Antibody Fv design against ribosomal protein uL14

The target was large ribosomal subunit protein uL14 from Petrotoga mobilis: MVQLESKIRVADNSGAKVLRVIKVLGGFHKSKGTVGDTVVCSVREAIPHTDLKKGQVVQAVIVRTKKEIRRKDGTYIRFDDNAAVLIDKNKLPLGTRVFGPVAREVREKGYAKIASLAKEVW

Starting Fv, numbered sequentially along each chain: VH: QVQLQESGPGLVAPSQSLSITCTVSGFSLTYYSDNWVRQPPGKGLEWLGMINYDGLTSYNSALKSRLSISKDNSKSQVFLKMNSLHTDDTARYYCARDLVTNIEYWGQGTTLTVSS VL: DIVLTQSPASLSASVGETVTITCRASGNIDYLDAWYQQKQGKSPQLLVYYTDLLADGVPSRFSGSGSGTQYSLKINSLQPEDFGSYYCQHHENGLETFGGGTKLEIK

Here is the predicted structure of the unmutated complex.
């Protein structure tokens, strides 16, 4: 689970490295997010000399969580980190590459382009 | 410092075409999207269309047949073209930047008057 | 396409009053993208985004709220600089839509 004030790693080549969650989208007063959920974040760390800067507000989709995710077949999956991919207003990735595995819930929630850029979908 | 500045013809006759240039500075068009919005005198804001950082365009469905948006990333310029002008196209035309959250940075706008 | 209907179209109020402007979407949306303030002769300025997040530098007397089809902008303790026009805005499927606007005038 990712919640307000959580720091989250960026899993793309957009120029941002670390994000801080300021809002979880998808419901009135929603406080926690998991894989496939969209978050509004501030940039905490960015690669120097890029267009993305510390403090800038961005939108991202959660692609990995450390917290276990229960699937309908009764199995559980978890990842080694909490990670997100930056998206534009049309829910398309800002970067051209996705690093590491992506939860299949990301594709199921309509982020097919992000899933297609990943080498592995779990 | 993020800046957008619109430059257009000011006065155009009906049935002619409009060409407005938005010159941007302080950011790259390869990373941000640009929107066009107009406001007739005394009236509200009307979105015209946008060009995304990767060149994908979208347009207001009511105006789509008359609009074309393009850009030159190396010159930091976005272009709005509108054909078959009517007097109802008289408005202030804005270009504006967004990326993820909203149309946040606006130019000062340029006034177009369509009159015979 | 989502259509946004603002009400009221115009509103007169005195300094110190509290006012509420509403924005109704023609279908359910997850959040309202923005509220803008436009003073006469000036470009629009962002006030609120994602329903209830204040833009940098916006006074706390402004607040946004809502869900589904009904969204509101509330301005507590009006100041002289708050008079002008207000617009809601939503993005859906590559399209931007503005509400018709609310003109807030000094009484």
């Amino acid at each position: 689970m990712v919640q307000l004030e959580s720091k989250i790693r960026v899993a793309d080549n957009s120029g941002a490295k670390v994000l801080r969650v300021i809002k979880v989208l998808g419901g009135f007063h929603k406080s926690k997010g998991t894989v496939g959920d969209t978050v509004v974040c501030s940039v905490r760390e960015a690669i120097p000399h890029t267009d993305l800067k510390k403090g800038q507000v961005v939108q991202a989709v959660i692609v990995r969580t450390k917290k276990e995710i229960r699937r309908k077949d009764g199995t559980y999956i978890r990842f080694d980190d909490n990670a997100a991919v930056l998206i534009d207003k049309n829910k398309l990735p800002l970067g051209t590459r996705v690093f590491g595995p992506v939860a299949r819930e990301v594709r199921e929630k309509g982020y097919a382009k992000i899933a297609s850029l990943a080498k592995e979908v779990w | 410092q993020v800046q957008l500045q619109e430059s257009g013809p000011g006065l155009v006759a009906p049935s002619q075409s409009l060409s407005i240039t938005c010159t941007v500075s302080g950011f790259s068009l390869t990373y941000y999207s640009d929107n066009w919005v107009r406001q007739p005198p005394g009236k509200g804001l009307e979105w015209l269309g946008m060009i995304n950082y990767d060149g994908l365009t979208s347009y207001n469905s009511a105006l789509k047949s008359r609009l074309s948006i393009s850009k030159d990333n190396s010159k930091s310029q976005v272009f709005l073209k509108m054909n078959s002008l009517h007097t109802d196209d008289t408005a202030r035309y804005y270009c504006a930047r967004d990326l993820v959250t909203n149309i946040e940075y606006w130019g000062q706008g340029t006034t177009l008057t369509v009159s015979s | 396409d989502i259509v946004l209907t603002q009400s009221p179209a115009s509103l007169s109020a005195s300094v110190g009053e509290t006012v509420t402007i509403t924005c109704r979407a023609s279908g359910n949306i997850d959040y309202l993208d923005a509220w803008y303030q436009q003073k006469q002769g000036k470009s629009p300025q962002l006030l609120v985004y994602y329903t209830d997040l204040l833009a940098d530098g916006v006074p706390s007397r402004f607040s946004g709220s809502g869900s589904g089809t009904q969204y509101s902008l509330k301005i507590n303790s009006l100041q002289p600089e708050d008079f002008g026009s207000y617009y809601c805005q939503h993005h859906e499927n590559g399209l931007e839509t503005f509400g018709g606007g609310t003109k807030l005038e000094i009484k």

All structures and effects on binding were computed rather than measured.

1. The first candidate combined VH Y31N+Y32K (CDR-H1) with VL H91F+G94L (CDR-L3). The tyrosines had touched target S14, D51, L52 and Q56, and the VL pair had hydrogen-bonded to target K89 and N90. Predicted binding was weaker. The new VH residues made little contact and the VL pair offered only packing, so lost hydrogen bonds probably contributed.

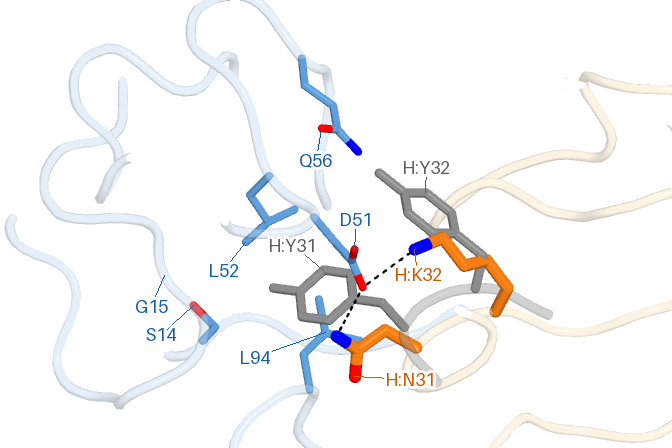
VH Y31N+Y32K near target S14, D51, L52 and Q56, with old side chains gray, new ones orange and target residues blue. Dashes in these pictures mark polar contacts in a single prediction; the description keeps to bonds found in a majority of the models.

2. VL Y50R (CDR-L2) replaced a ring that lay against target K23, L25, V40 and Q59 and hydrogen-bonded to Q59. Predicted affinity decreased sharply. No reliable complex was modelled; a flexible cation probably suited neither the hydrophobic patch nor the neighboring lysine.

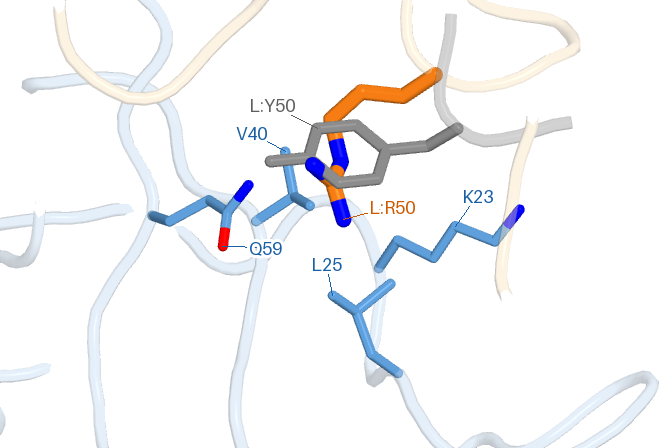
VL Y50R with target K23, L25, V40 and Q59.

3. VH Y53F+L99N changed two residues that touched target L94, in CDR-H2 and CDR-H3. Y53 had also hydrogen-bonded to target D88 and the P93 backbone. The pair was expected to reduce affinity greatly. The binding geometry was uncertain, and losing either the hydroxyl or the hydrophobic leucine could have been responsible.

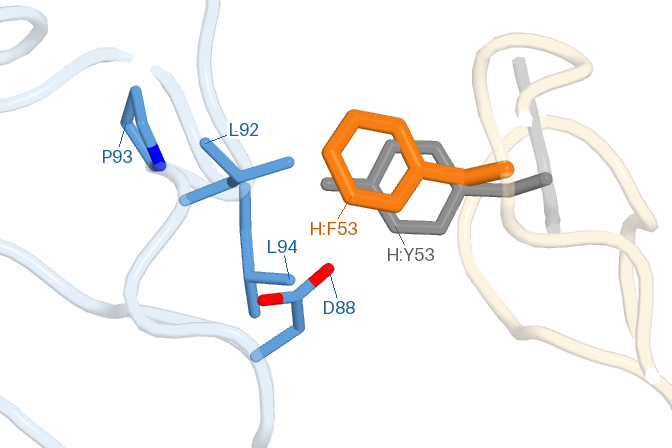
VH Y53F with target D88, P93 and L94.

4. VH T101E altered a CDR-H3 residue resting on target V57. Predicted binding was much weaker. The Fv could not be placed with confidence, perhaps because a longer, charged side chain fitted poorly against valine.

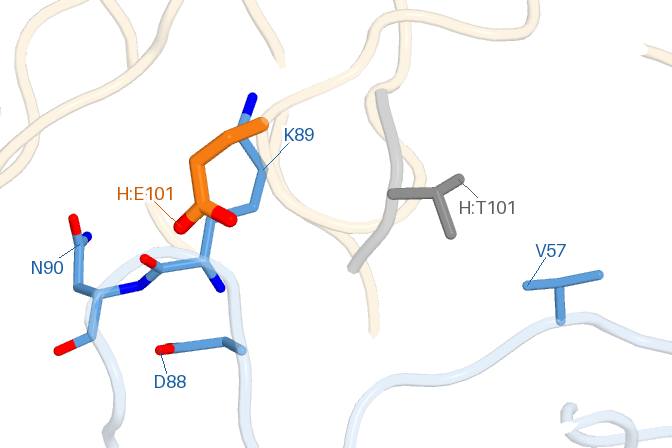
VH T101E laid onto the earlier design's pose, with target V57, D88 and K89.

5. VL Y50W revisited the tyrosine on target K23, L25, V40 and Q59. Predicted affinity fell steeply. No dependable pose emerged, suggesting that aromaticity was not enough and that ring size or the hydroxyl mattered.

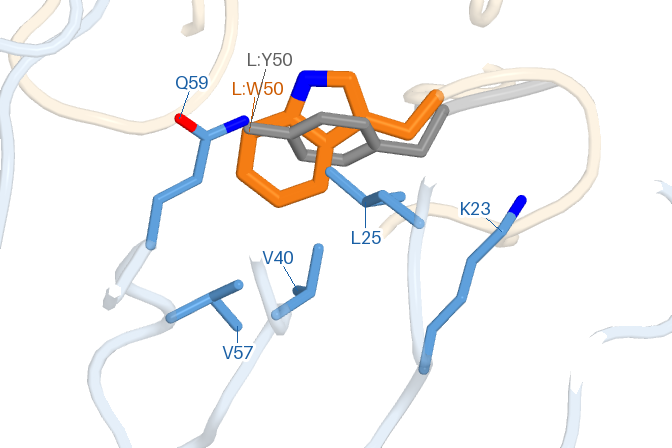
VL Y50W with target K23, L25, V40 and Q59.

6. VH V100P replaced the CDR-H3 valine touching target V58. A large loss of affinity was predicted. The modelled complex was unreliable; proline, which restricts the backbone and lacks an amide hydrogen, may have distorted the loop.

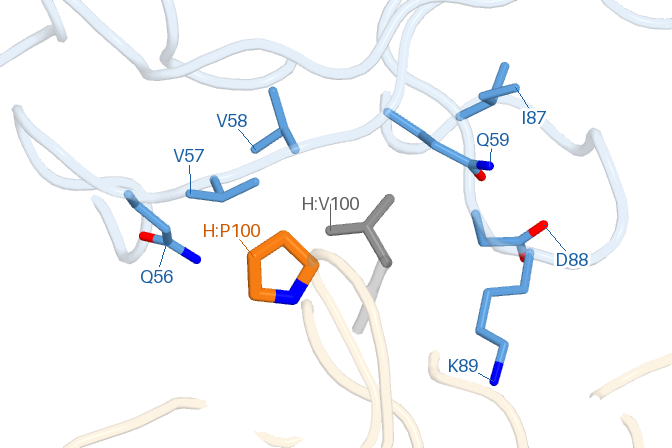
VH V100P with target Q56, V57 and V58.

7. VH D54R reversed the charge of a CDR-H2 residue with no stable target contact. Predicted affinity increased, and this candidate became the template. Arginine hydrogen-bonded to the backbone of target P93. Its reach probably helped, as may the removal of an acid from the vicinity of target D88.

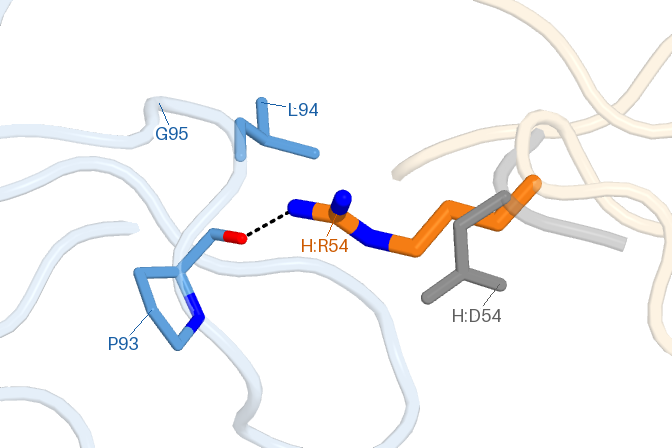
VH D54R with target P93, L94 and G95.

8. VH L29S (CDR-H1) + VL A55Y (CDR-L2) changed two residues that made no lasting target contact. Predicted binding was stronger, and both replacements entered the template. VH S29 hydrogen-bonded to the backbone of target D51, and VH T30 also engaged D51, although VH Y32 and Y53 lost bonds to target Q56 and D88, respectively. VL Y55 stayed out of contact. A resettled CDR-H1 was a plausible cause, but neither replacement was tried alone.

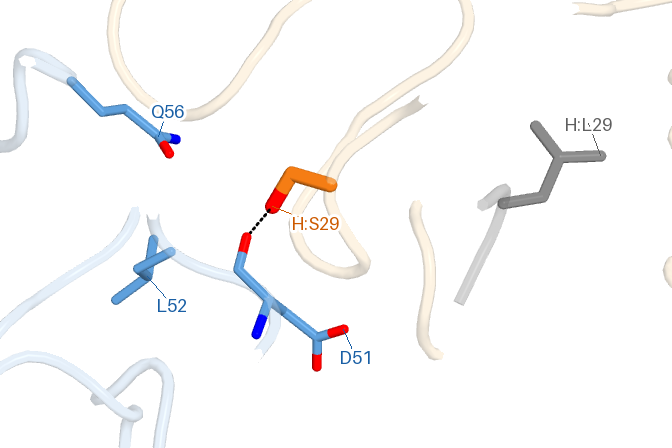
VH L29S near target D51, L52 and Q56, with the old binder laid onto the new pose.

9. The next candidate was VH T30K+Y31L+V100L + VL G94S. VH T30 had bonded to target D51, Y31 had touched target S14, D51, L52 and L94, and V100 now lay on target L94; the VL G94 backbone had bonded to target N90. The set was expected to enhance affinity and was carried into the template. VH K30 held target D51 through a backbone hydrogen bond, L31 covered target D51 and L52, and L100 met target L94. VL S94 bonded to target N90, and VH Y53 regained target D88. A better overall fit seemed likely, with no single replacement identifiable as the cause.

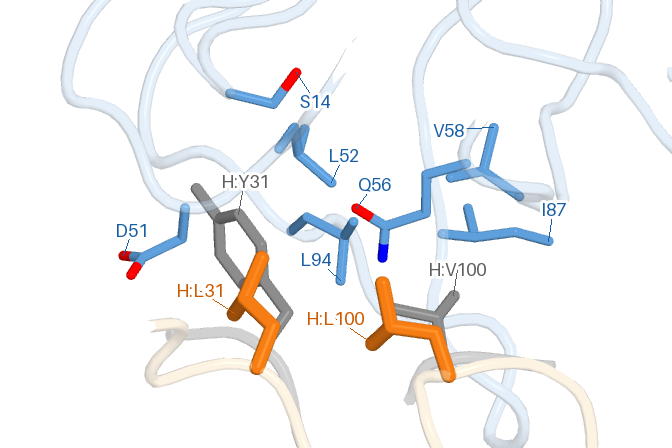
VH Y31L+V100L with target D51, L52 and L94.

10. VH S28V+S29M + VL L53F+S94Q changed serines that grazed target D51 (VH 28), bonded to it (VH 29) or bonded to target N90 (VL 94), plus a CDR-L2 leucine on target I22 and K23. Predicted binding was far weaker. VL F53 kept the leucine's partners, but VH M29 turned to target K53 and Q56. The hydrogen bonds to D51 and N90 vanished, which probably explained part of the decline.

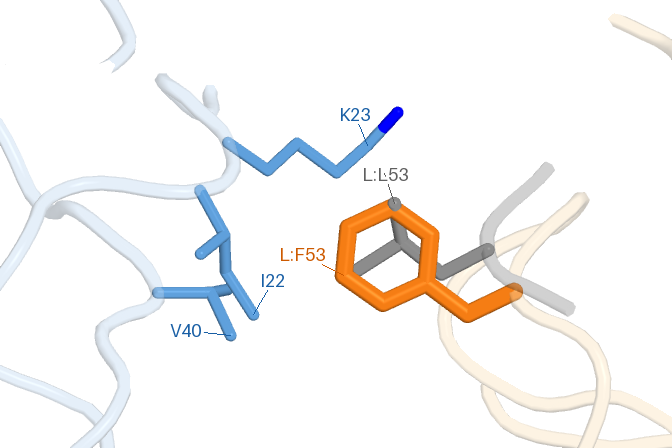
VL L53F with target I22, K23 and V40.

11. VH R54S+L100Y + VL Y49I+S94R followed. VH R54 by now formed a salt bridge with target D88, and L100 touched target L94. VL framework Y49 brushed target V57, and S94 bonded to target N90. Predicted affinity decreased. VH Y100 gained a bond to the target D51 backbone, but VH S29 lost its own, S54 made no contact, and VL R94 only skimmed N90. These losses apparently outweighed the tyrosine's extra contacts.

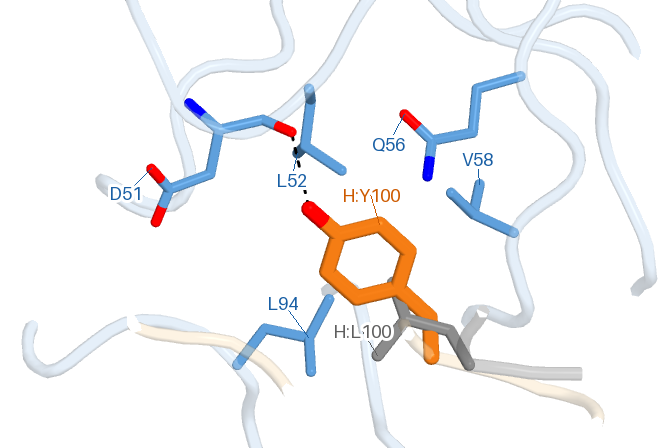
VH L100Y with target D51, L52, Q56 and L94.

12. VH S29G+D98R + VL Y49F+Y50F altered the serine on target D51, a CDR-H3 salt bridge to target K89, and the tyrosines near target V57 and Q59. The combination was expected to reduce affinity. VH R98 put a positive charge beside K89, which exchanged VL E96 for VL D33 as a partner. VH G29 and VL F50 lost their hydrogen bonds, though the ring stayed packed. Charge repulsion likely added to those losses.

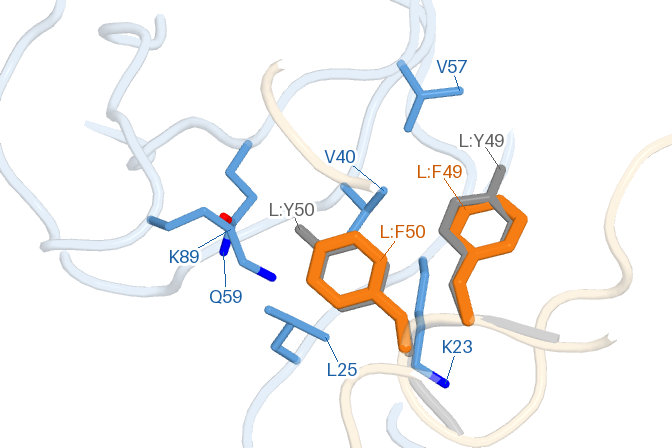
VL Y49F+Y50F with target K23, L25, V40, V57 and Q59.

13. In VH R54E+T101A + VL D33F+L53I, the old VH residues had contacted target D88 (R54) and V57 and V58 (T101). VL D33, in CDR-L1, had grazed target K89, and L53 had touched target I22 and K23. Predicted affinity dropped greatly. VH E54 and Y53 both lost hold of D88, A101 left the valines, and VL I53 shifted from I22 to target V40. Replacing the salt-bridging arginine with an acid was one likely cost.

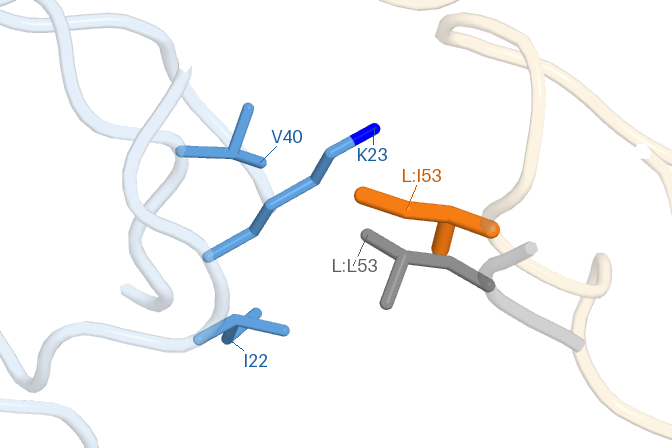
VL L53I with target I22, K23 and V40.

14. VH L31Y+R54D+L100V + VL S94G restored starting residues where the template touched target D51 and L52, D88, L94 and N90, respectively. Weaker binding was predicted. VH Y31 recovered its bond to the target S14 backbone, but D54 made no contact and Y53 let go of D88, consistent with the value of arginine at VH 54.

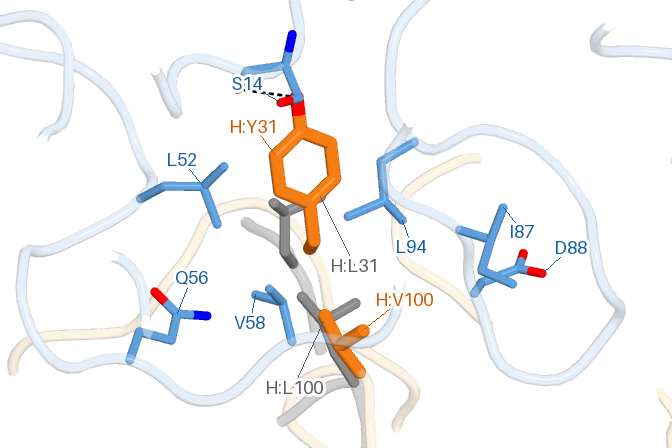
VH L31Y+L100V with target S14, L52 and L94.

15. VH K30R+L99V + VL Y49H+Y50P replaced the lysine on target D51, two residues that skimmed target V57, and the tyrosine spanning target K23, L25, V40 and Q59. Predicted binding weakened greatly. VH R30 added a salt bridge to D51, but VL P50 retained only V40. Losing the ring was probably the main cost.

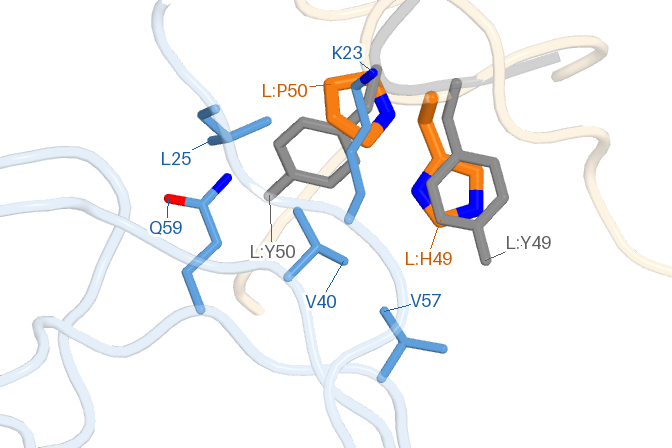
VL Y49H+Y50P with target K23, L25, V40, V57 and Q59.

16. VH Y53F + VL E96T removed a hydroxyl bonded to target D88 and a CDR-L3 salt bridge to target K89. Predicted affinity was essentially unchanged, and the template was kept. VH F53 settled on target L94, while VL D33 paired with K89, possibly compensating. This cast suspicion on VH L99N in candidate 3, although that template had lacked VH R54.

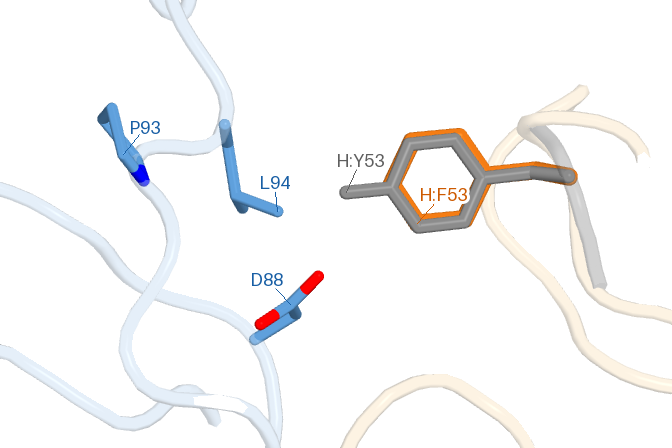
VH Y53F with target D88, P93 and L94.

Candidate 9 was the best design, with a confidently modelled interface and far stronger predicted binding than the starting Fv. It carried VH L29S+T30K+Y31L+D54R+V100L + VL A55Y+G94S: VH: QVQLQESGPGLVAPSQSLSITCTVSGFSSKLYSDNWVRQPPGKGLEWLGMINYRGLTSYNSALKSRLSISKDNSKSQVFLKMNSLHTDDTARYYCARDLLTNIEYWGQGTTLTVSS VL: DIVLTQSPASLSASVGETVTITCRASGNIDYLDAWYQQKQGKSPQLLVYYTDLLYDGVPSRFSGSGSGTQYSLKINSLQPEDFGSYYCQHHENSLETFGGGTKLEIK

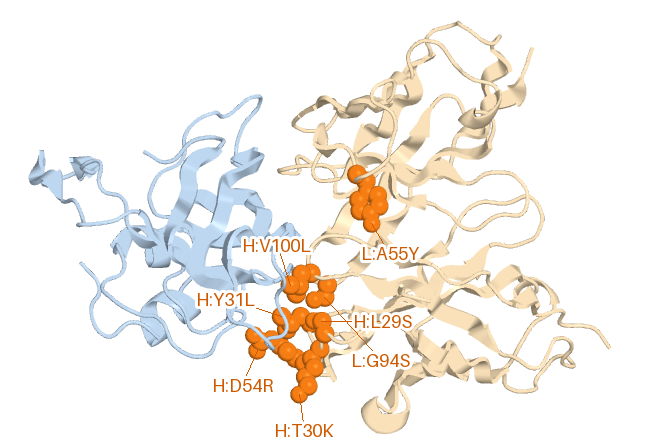
The final complex, with the target pale blue, the binder pale orange and side chains that differ from the start as orange spheres.

The predictions favored tyrosine at VL 50, covering target K23, L25, V40 and Q59, and arginine at VH 54, reaching target D88 and P93. They also favored acidic partners for target K89 (VH D98, with VL E96 or D33). On evidence from combined replacements, they preferred small polar residues at VH 29 and VL 94, bonding to target D51 and N90, and leucines at VH 31 and 100, against target L52 and L94. Threonine at VH 101 suited target V57 and V58.

The clearest replacements to avoid were arginine or tryptophan at VL 50, proline at VH 100 and glutamate at VH 101, each predicted to weaken binding greatly on its own. Acids at VH 54 were also disfavored, as, less certainly, was a positive charge facing target K89.